Shaping a nanobody against urease subunit beta

The surface covered by this nanobody lies on urease subunit beta from Cupriavidus pinatubonensis, where a beta strand and the loop leading into it sit beside a short helix. The patch offers exposed backbone, small hydrophobic side chains, aromatic rings and a few charges. All structures and binding effects described here are computed, and none has been measured.

The target sequence: MIPGELMAADGEIELNAGRHTASVTVANTGDRPIQVGSHFHFYETNAALSFDREATRGFRLNIAAGTAVRFEPGQTRTVELVALDGDRIVYGFNGKIMGAL

The starting nanobody: DVQLVESGGGLVQPGGSLRLSCAASGFTFSNYNMGWFRQAPGKEREFIGAITPNSDVKYYAVSEKGRFTISRDNSKNTLYLQMNSLRPEDTAVYYCAAREDPRRSFRAEDFDYWGQGTLVTVSS

Backbone model:
């Protein structure tokens, strides 16, 4: 077992501790690569990424902190997400007016 | 009248597998988000997983640790839960649930319709 910043074994444990996950199929319908970082709210990703966007509210990529997933032009892939907040998904400032309250 | 009827429960040995089914009627199944919950004696209902109408997004509770797979067949108005590597702590009554709006938490109070449950017992 070779530890490293990306492997951050403690971070992986932290990523799954008490949080729900989701599996989502994402297509990059654009003509340029799109990169999504580990902490980014998946709902707010580039509009050229096609997926069931409403279903991803309150989720981020389930990957090590400081890393990213790259979606190549025309690529479709399934990614794993993790909830930002346990059983209750609370949307950020952009989501407050949409009836989260 | 909305009905959700679970089946496929029973007695299984540790390490075994079961496939639960939930037959739905009385609403447009293909428009609903579907979920599975379970309730062990003396405990609150616990979220297991959920699936969007077109199956593009599947949600799983951390407690199942990758052992369960949720699926649906809209042509048969049926929701499924495949459970593998079953453990004694998986013993519970398993409930099928439905909701129209996916935008809230996975708490039981966020689901509109419920089945009566099917008992799963994991014991040697």
């Amino acid at each position: 077992m070779i530890p490293g910043e990306l492997m951050a074994a403690d971070g992986e444990i932290e990523l799954n501790a008490g949080r729900h996950t989701a599996s989502v199929t994402v297509a990059n319908t654009g003509d340029r690569p799109i990169q999504v970082g580990s902490h980014f709210h998946f709902y707010e990703t580039n509009a050229a990424l096609s997926f069931d966007r409403e279903a991803t509210r309150g989720f981020r990529l389930n990957i090590a902190a400081g890393t990213a997933v790259r979606f190549e032009p025309g690529q479709t892939r399934t990614v794993e997400l993790v909830a930002l907040d346990g059983d209750r998904i609370v949307y950020g400032f952009n989501g407050k007016i949409m009836g989260a309250l | 009248d909305v009905q959700l009827v679970e089946s496929g429960g029973g007695l299984v040995q540790p390490g075994g597998s079961l496939r639960l089914s939930c037959a739905a009627s009385g609403f447009t199944f293909s428009n609903y988000n579907m979920g599975w919950f379970r309730q062990a004696p003396g405990k609150e209902r616990e979220f297991i997983g959920a699936i969007t109408p077109n199956s593009d997004v599947k949600y799983y509770a951390v407690s199942e640790k990758g052992r369960f797979t949720i699926s649906r067949d809209n042509s048969k108005n049926t929701l499924y839960l495949q459970m593998n590597s079953l453990r004694p702590e998986d013993t519970a009554v398993y409930y099928c649930a439905a909701r129209e709006d996916p935008r809230r938490s996975f708490r039981a109070e966020d689901f509109d319709y419920w089945g009566q449950g099917t008992l799963v017992t994991v014991s040697s």

Each trial makes replacements in the best design so far, called the baseline. Residues belong to the nanobody unless marked as the target's, and CDR1, CDR2 and CDR3 are its variable loops. Numbering is sequential along each chain, with no antibody scheme applied.

Trial 1 makes K58->T/R99->K/R104->P, the first in CDR2 and the others in CDR3. The starting design has no reliable placement on the target, so the old contacts are unknown. The set is expected to help slightly and becomes the baseline. T58 forms a backbone-to-backbone hydrogen bond with target S23, P104 rests against target R57 and F59, and K99 makes no lasting contact. Proline may stiffen CDR3 in a useful shape, though its share of the gain is not isolated.

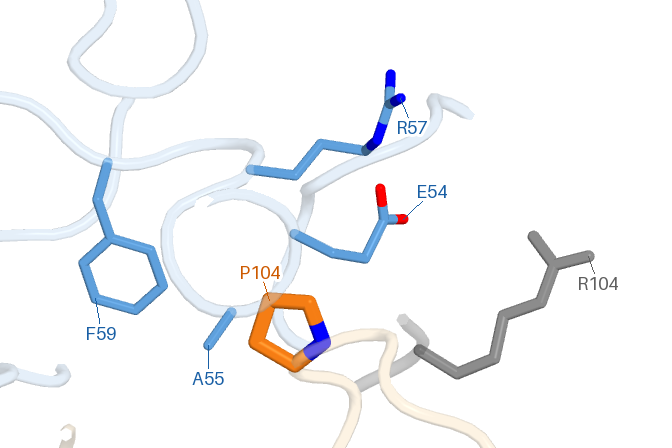
R104->P near target R57 and F59, overlaid on the new pose, with the old side chain gray, the new one orange and target residues blue. The close-ups each come from a single predicted structure, whose polar contacts are dashed; the text counts only contacts that most of the models share.

Trial 2 puts aromatic rings into CDR3 with P104->F/R107->Y. P104 lies against target R57 and F59, while R107 only grazes target E5, L6 and E14. The calculation disfavors the pair. No convincing complex forms, perhaps because phenylalanine fits poorly where the compact proline sat.

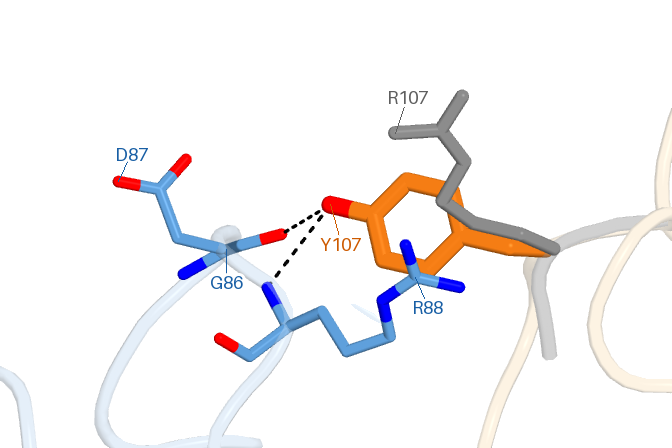
R107->Y near target G86, D87 and R88, with the old binder overlaid on the new pose.

Trial 3 stays in CDR3 with P102->Y/R107->K/E109->W. P102 touches target E54, R107 skims the surface, and E109 has no regular partner. These replacements are expected to hurt. The nanobody loses its defined placement, and either the missing proline or the added bulk could be disturbing the loop.

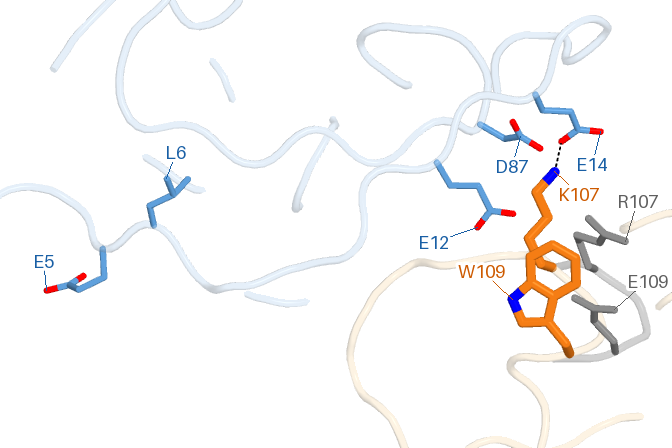
R107->K/E109->W with target E5, L6, E12, E14 and D87.

Trial 4, N54->T/E100->K, changes a CDR2 residue and a CDR3 residue, neither in steady contact with the target. It is predicted to be advantageous, and both replacements enter the baseline. The nanobody shifts, but neither new side chain engages the target, so direct contacts do not explain the gain.

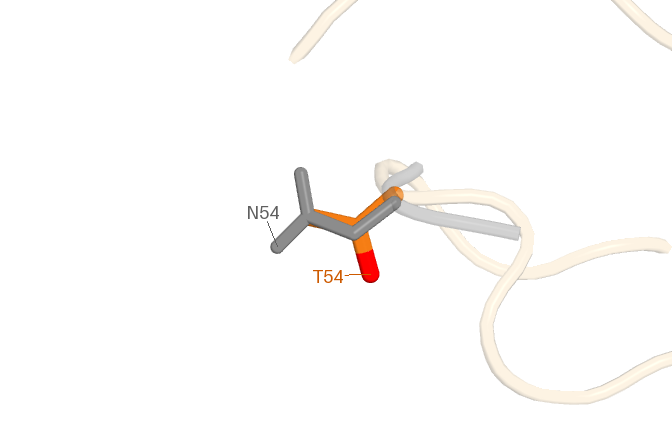
N54->T, with no target residue close enough to draw.

Trial 5 trims CDR2 with P53->A/S55->G/D56->G. Of these, only D56 holds the target, through a backbone bond to target T25. The set is predicted to be tolerated, without a gain, so the baseline stays. In a shifted pose, G56 keeps that bond and joins T52 and T54 in hydrogen bonding to target D52, while V62 leaves target R19. A floppier loop may offset the new bonds.

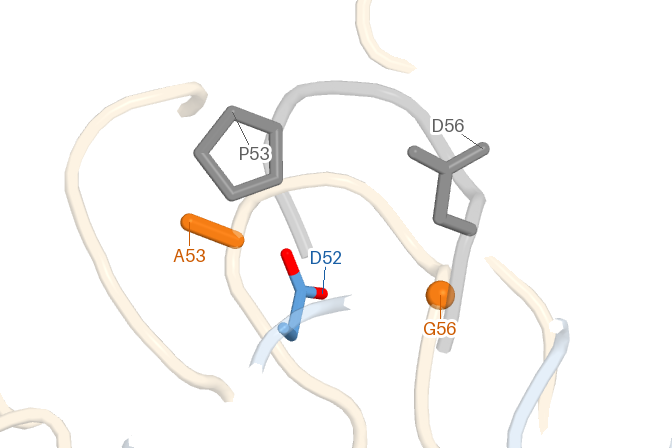
D56->G/P53->A beside target D52.

Trial 6 tries T52->W/Y59->W/P102->L. T52 and P102 only brush the region around target A55. Y59, in CDR2, nestles against target A22, A55 and F59 and hydrogen bonds to the backbone of that A55. The calculation strongly disfavors the result. No dependable pose remains. Tryptophan is larger than tyrosine and lacks its hydroxyl, a plausible problem at 59, although the other replacements may contribute.

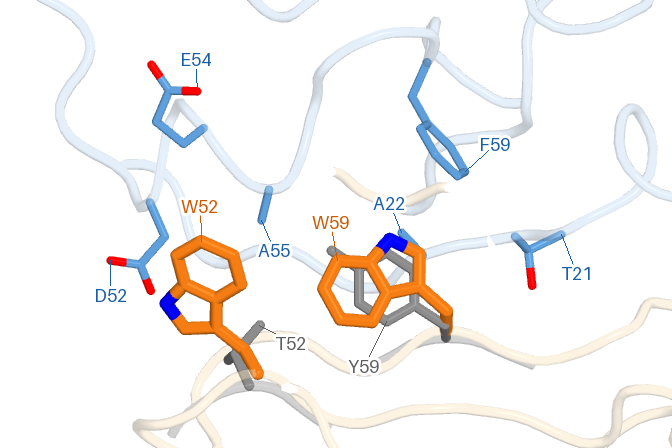
Y59->W/T52->W among target A22, D52, A55 and F59.

Trial 7 is V57->T/R103->K/P104->I. V57, in CDR2, sits against target V24 and A55, R103 grazes target E54, and P104 now covers target A55, R57 and F59. This combination is predicted to be very damaging. The nanobody no longer settles in place, possibly because one hydrophobic contact turns polar just as CDR3 loses a rigid residue.

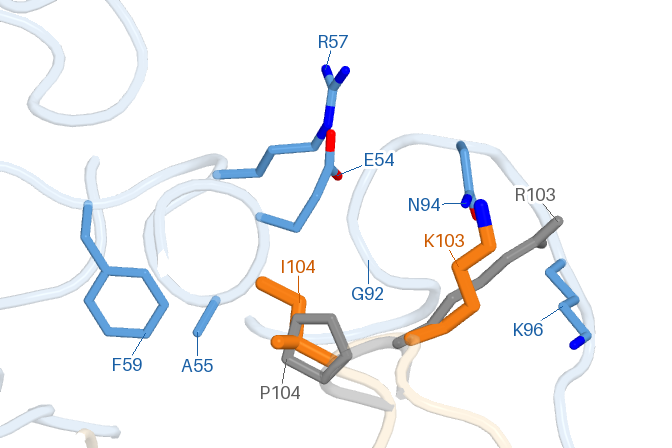
P104->I/R103->K near target E54, A55, R57 and F59, overlaid on the new pose.

Trial 8 makes D56->N/T58->K, at positions whose backbones pair with target T25 and S23, respectively. The pair is expected to help greatly and is carried forward. Both backbone bonds survive a shift in pose. N56 adds hydrogen bonds to the backbone of target T25 and D52 and leans on target F51 and D52, while F106 reaches target H20. Asparagine probably suits this spot because its amide can donate hydrogen bonds, and it removes a negative charge near target D52. K58 gains no new contact.

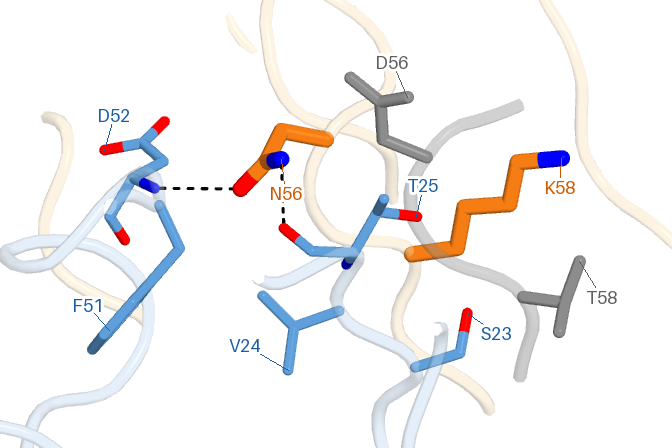
D56->N/T58->K alongside target S23, T25, F51 and D52.

Trial 9 enlarges two contact residues with V57->F/P104->L. V57 meets target V24 and A55, and P104 meets target A55, R57 and F59. The prediction is heavily damaging. No clear binding pose emerges, which suggests that at least one of these spots has little room to spare.

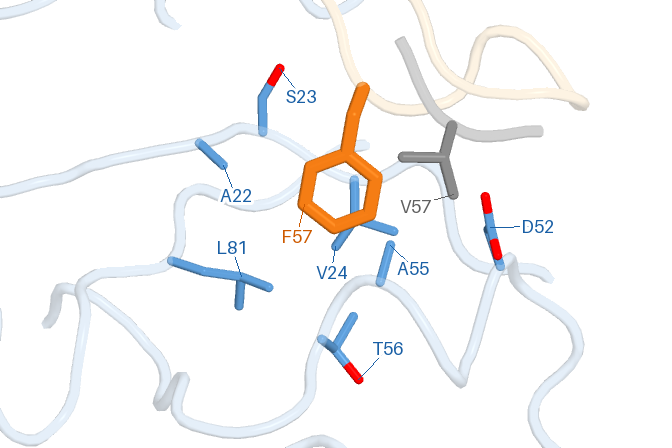
V57->F surrounded by target A22, V24, D52, A55 and L81.

Trial 10 combines N31->D/N56->G/K58->T. N31, in CDR1, has no stable contact, N56 engages target T25, F51 and D52, and K58 pairs with target S23. The set is strongly disfavored. Backbone pairing persists, but the asparagine's extra contacts vanish and F106 leaves target H20. New contacts from T52 and V57 to target D52 apparently cannot compensate.

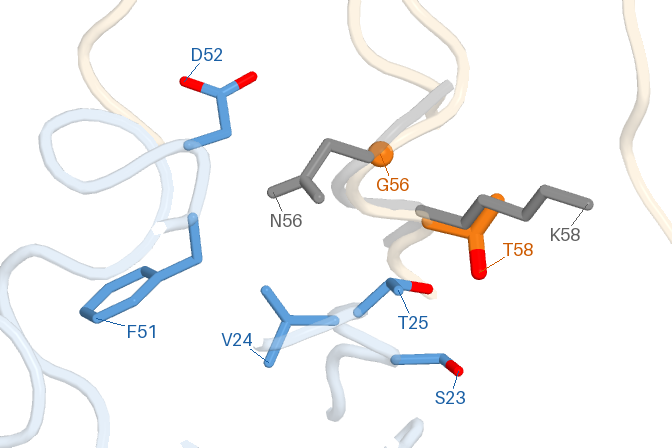
N56->G/K58->T beside target S23, T25, F51 and D52.

Trial 11, N56->G/K58->T/S105->G, changes the same partners of target T25 and S23, along with a CDR3 serine that makes no lasting contact. It is expected to hurt. G56 again keeps only its backbone bond, and G105 just reaches target N94. Losing the asparagine side chain is a likely cost in both trials.

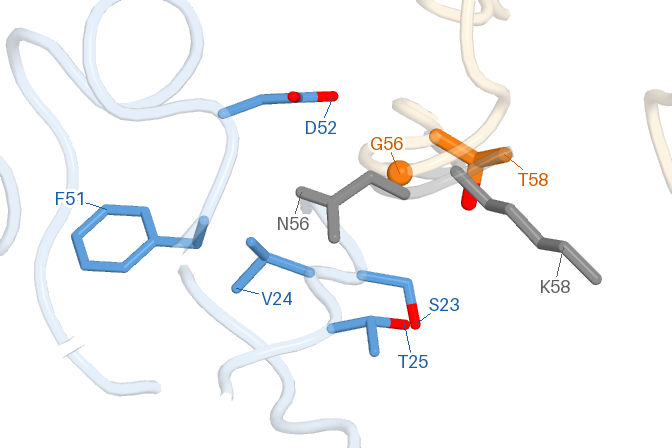
N56->G/K58->T along target S23, V24 and T25.

Trial 12 tests N56->T/P104->F/S105->L. This alters both the N56 network around target T25 and D52 and the P104 contact with target A55, R57 and F59, as well as the unengaged S105. The calculation disfavors it by a wide margin. The complex becomes ill defined, perhaps because both loops lose their fit together.

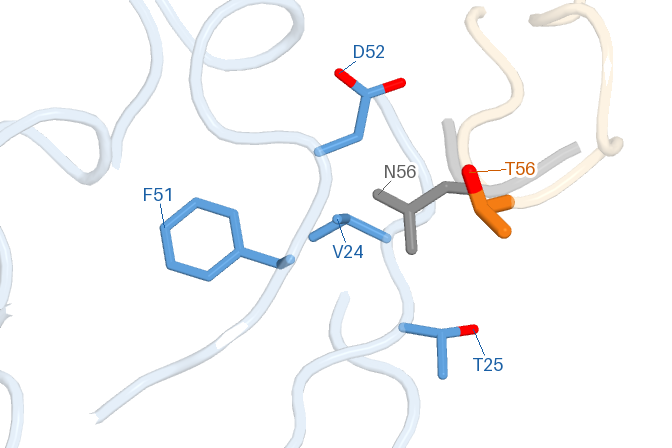
N56->T near target V24, T25, F51 and D52.

Trial 13 makes just K58->T/S105->G, changing the backbone partner of target S23 and the free serine. The pair is predicted to be tolerated, with no real change, and is not adopted. T58 keeps the backbone bond, and G105 brushes target I89 and Y91. Trial 11 differs only by N56->G, which points to that replacement as its problem. Yet the shifted pose here loses N56's hydrogen bonds at no evident cost, so those bonds cannot fully explain asparagine's value.

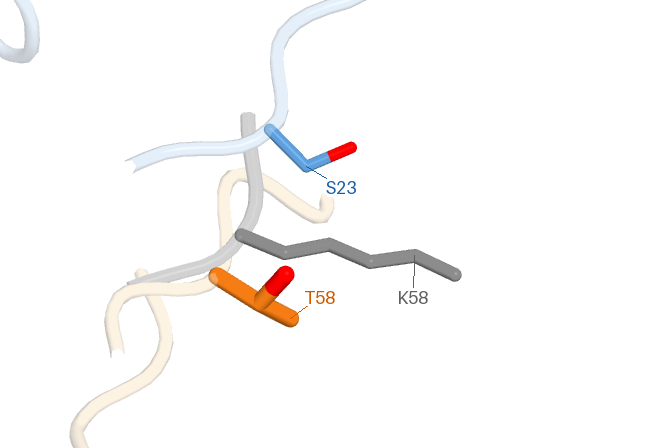
K58->T opposite target S23.

Trial 14 is V57->T/K58->T, where valine lies against target V24 and A55 and lysine pairs with target S23. It is predicted to be damaging. T57 keeps valine's contacts and adds hydrogen bonds to target D52, but the pose moves and N56 loses its hold on that residue. Threonine is about the size of valine, so its polarity is the likelier cause.

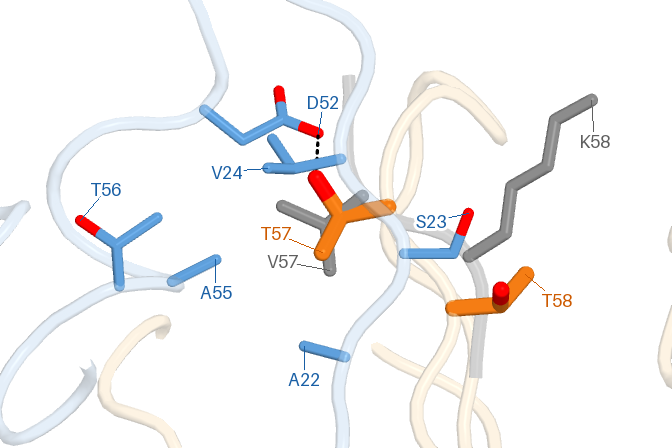
V57->T/K58->T with target S23, V24, D52 and A55.

Trial 15 introduces P104->W/R107->W. P104 covers target A55, R57 and F59, whereas R107 has no steady partner in this baseline. The replacements are expected to hurt badly. In a changed pose, W107 spreads over target P3, G4, E5 and L15, but W104 retains only target A55. Contact gained near the target's N terminus seems a poor trade for the original fit.

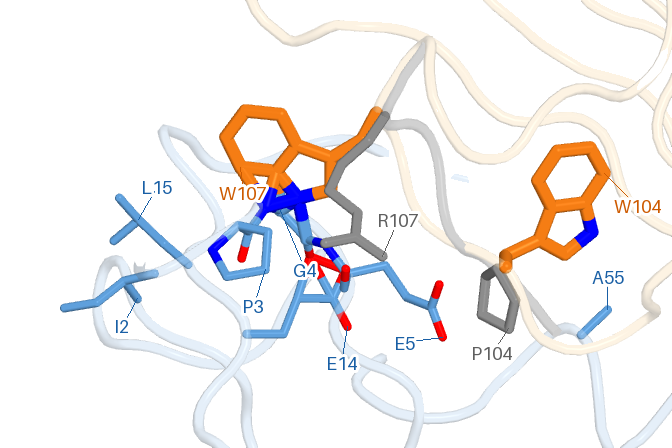
R107->W/P104->W near target P3, G4, E5, L15 and A55, overlaid on the new pose.

Trial 16 makes Y59->I/R107->Y, replacing the tyrosine that contacts target A22, A55 and F59, plus the unengaged arginine. The calculation weighs heavily against it. The nanobody finds no reliable position. Isoleucine offers neither the flat ring nor the hydroxyl, and together with trial 6 this suggests a specific need for tyrosine, though neither trial changes it alone.

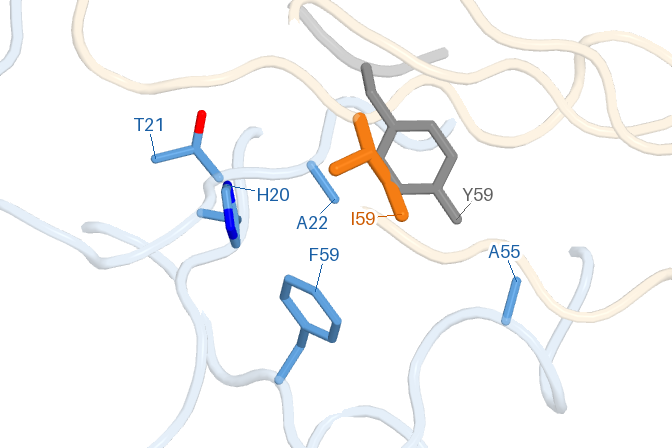
Y59->I among target H20, T21, A22, A55 and F59.

Trial 17 restores the starting CDR3 through K99->R/K100->E/P104->R. The lysines have no consistent contacts, and P104 rests on target A55, R57 and F59. This is expected to hurt slightly. As the pose shifts, R104 covers the same residues and hydrogen bonds to the backbone of target E54 and R57, but brings its positive charge close to that arginine. Its flexible chain may fit where bulky hydrophobic groups do not, at some cost in repulsion.

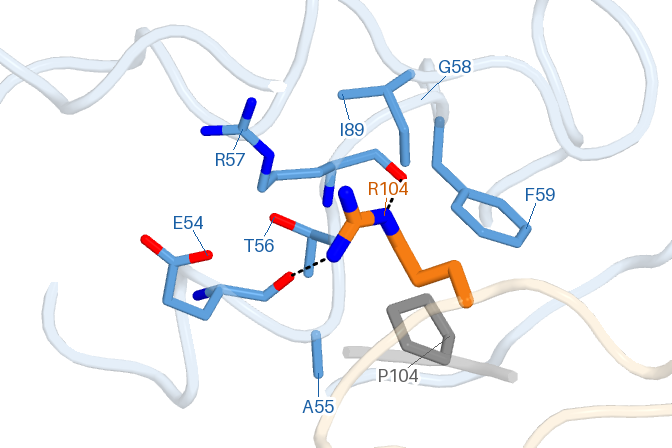
P104->R beside target E54, A55, R57 and F59.

Trial 18 tries P53->S/V57->T. P53 has no lasting contact, and V57 touches target V24 and A55. The pair is disfavored by the calculation. T57, T52 and T54 all hydrogen bond to target D52, while N56 loses its contacts there. As in trial 14, a polar residue at 57 appears to compete with its neighbor.

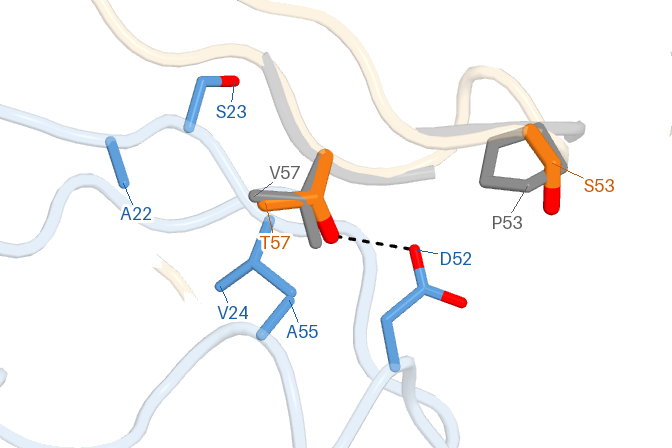
V57->T/P53->S near target V24, D52 and A55, overlaid on the new pose.

The best design overall is the baseline from trial 8, predicted to be far better than the start, with a moderately confident interface. It carries N54->T/D56->N/R99->K/E100->K/R104->P, and position 58 is back to its original lysine.

The final sequence: DVQLVESGGGLVQPGGSLRLSCAASGFTFSNYNMGWFRQAPGKEREFIGAITPTSNVKYYAVSEKGRFTISRDNSKNTLYLQMNSLRPEDTAVYYCAAKKDPRPSFRAEDFDYWGQGTLVTVSS

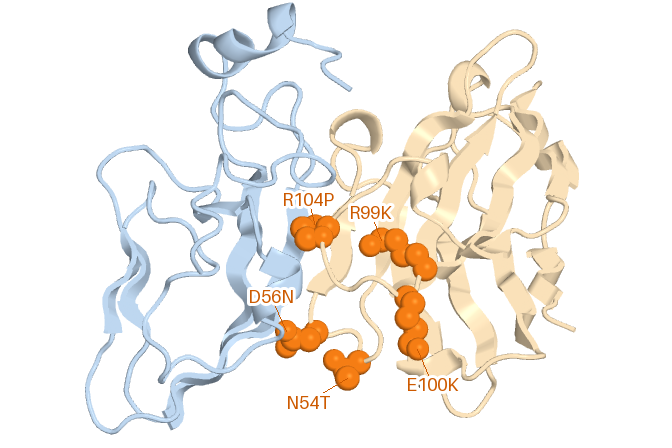
The final complex, with the target pale blue, the binder pale orange and side chains that differ from the start as orange spheres.

The predictions favor a binder that runs alongside the target's strand, pairing the backbones of positions 56, 58 and 60 with target T25, S23 and T21. Position 56 does best with asparagine's neutral amide, while 58 accepts lysine or threonine. A small hydrophobic valine at 57 suits target V24 and A55, and tyrosine at 59 supplies both a ring and a hydroxyl near target A22, A55 and F59. In CDR3, compact P104 covers target A55, R57 and F59, with arginine apparently close behind. F47 and F106 against target H20, and V62 against target G18 and R19, complete the interface.

The predictions disfavor designs with bulkier hydrophobic residues at 104, threonine or phenylalanine at 57, or replacements for N56 or Y59, although most of this evidence comes from combined changes. Extra bonds to target D52 or a reach toward the target's N terminus bring no computed advantage when they displace these central contacts.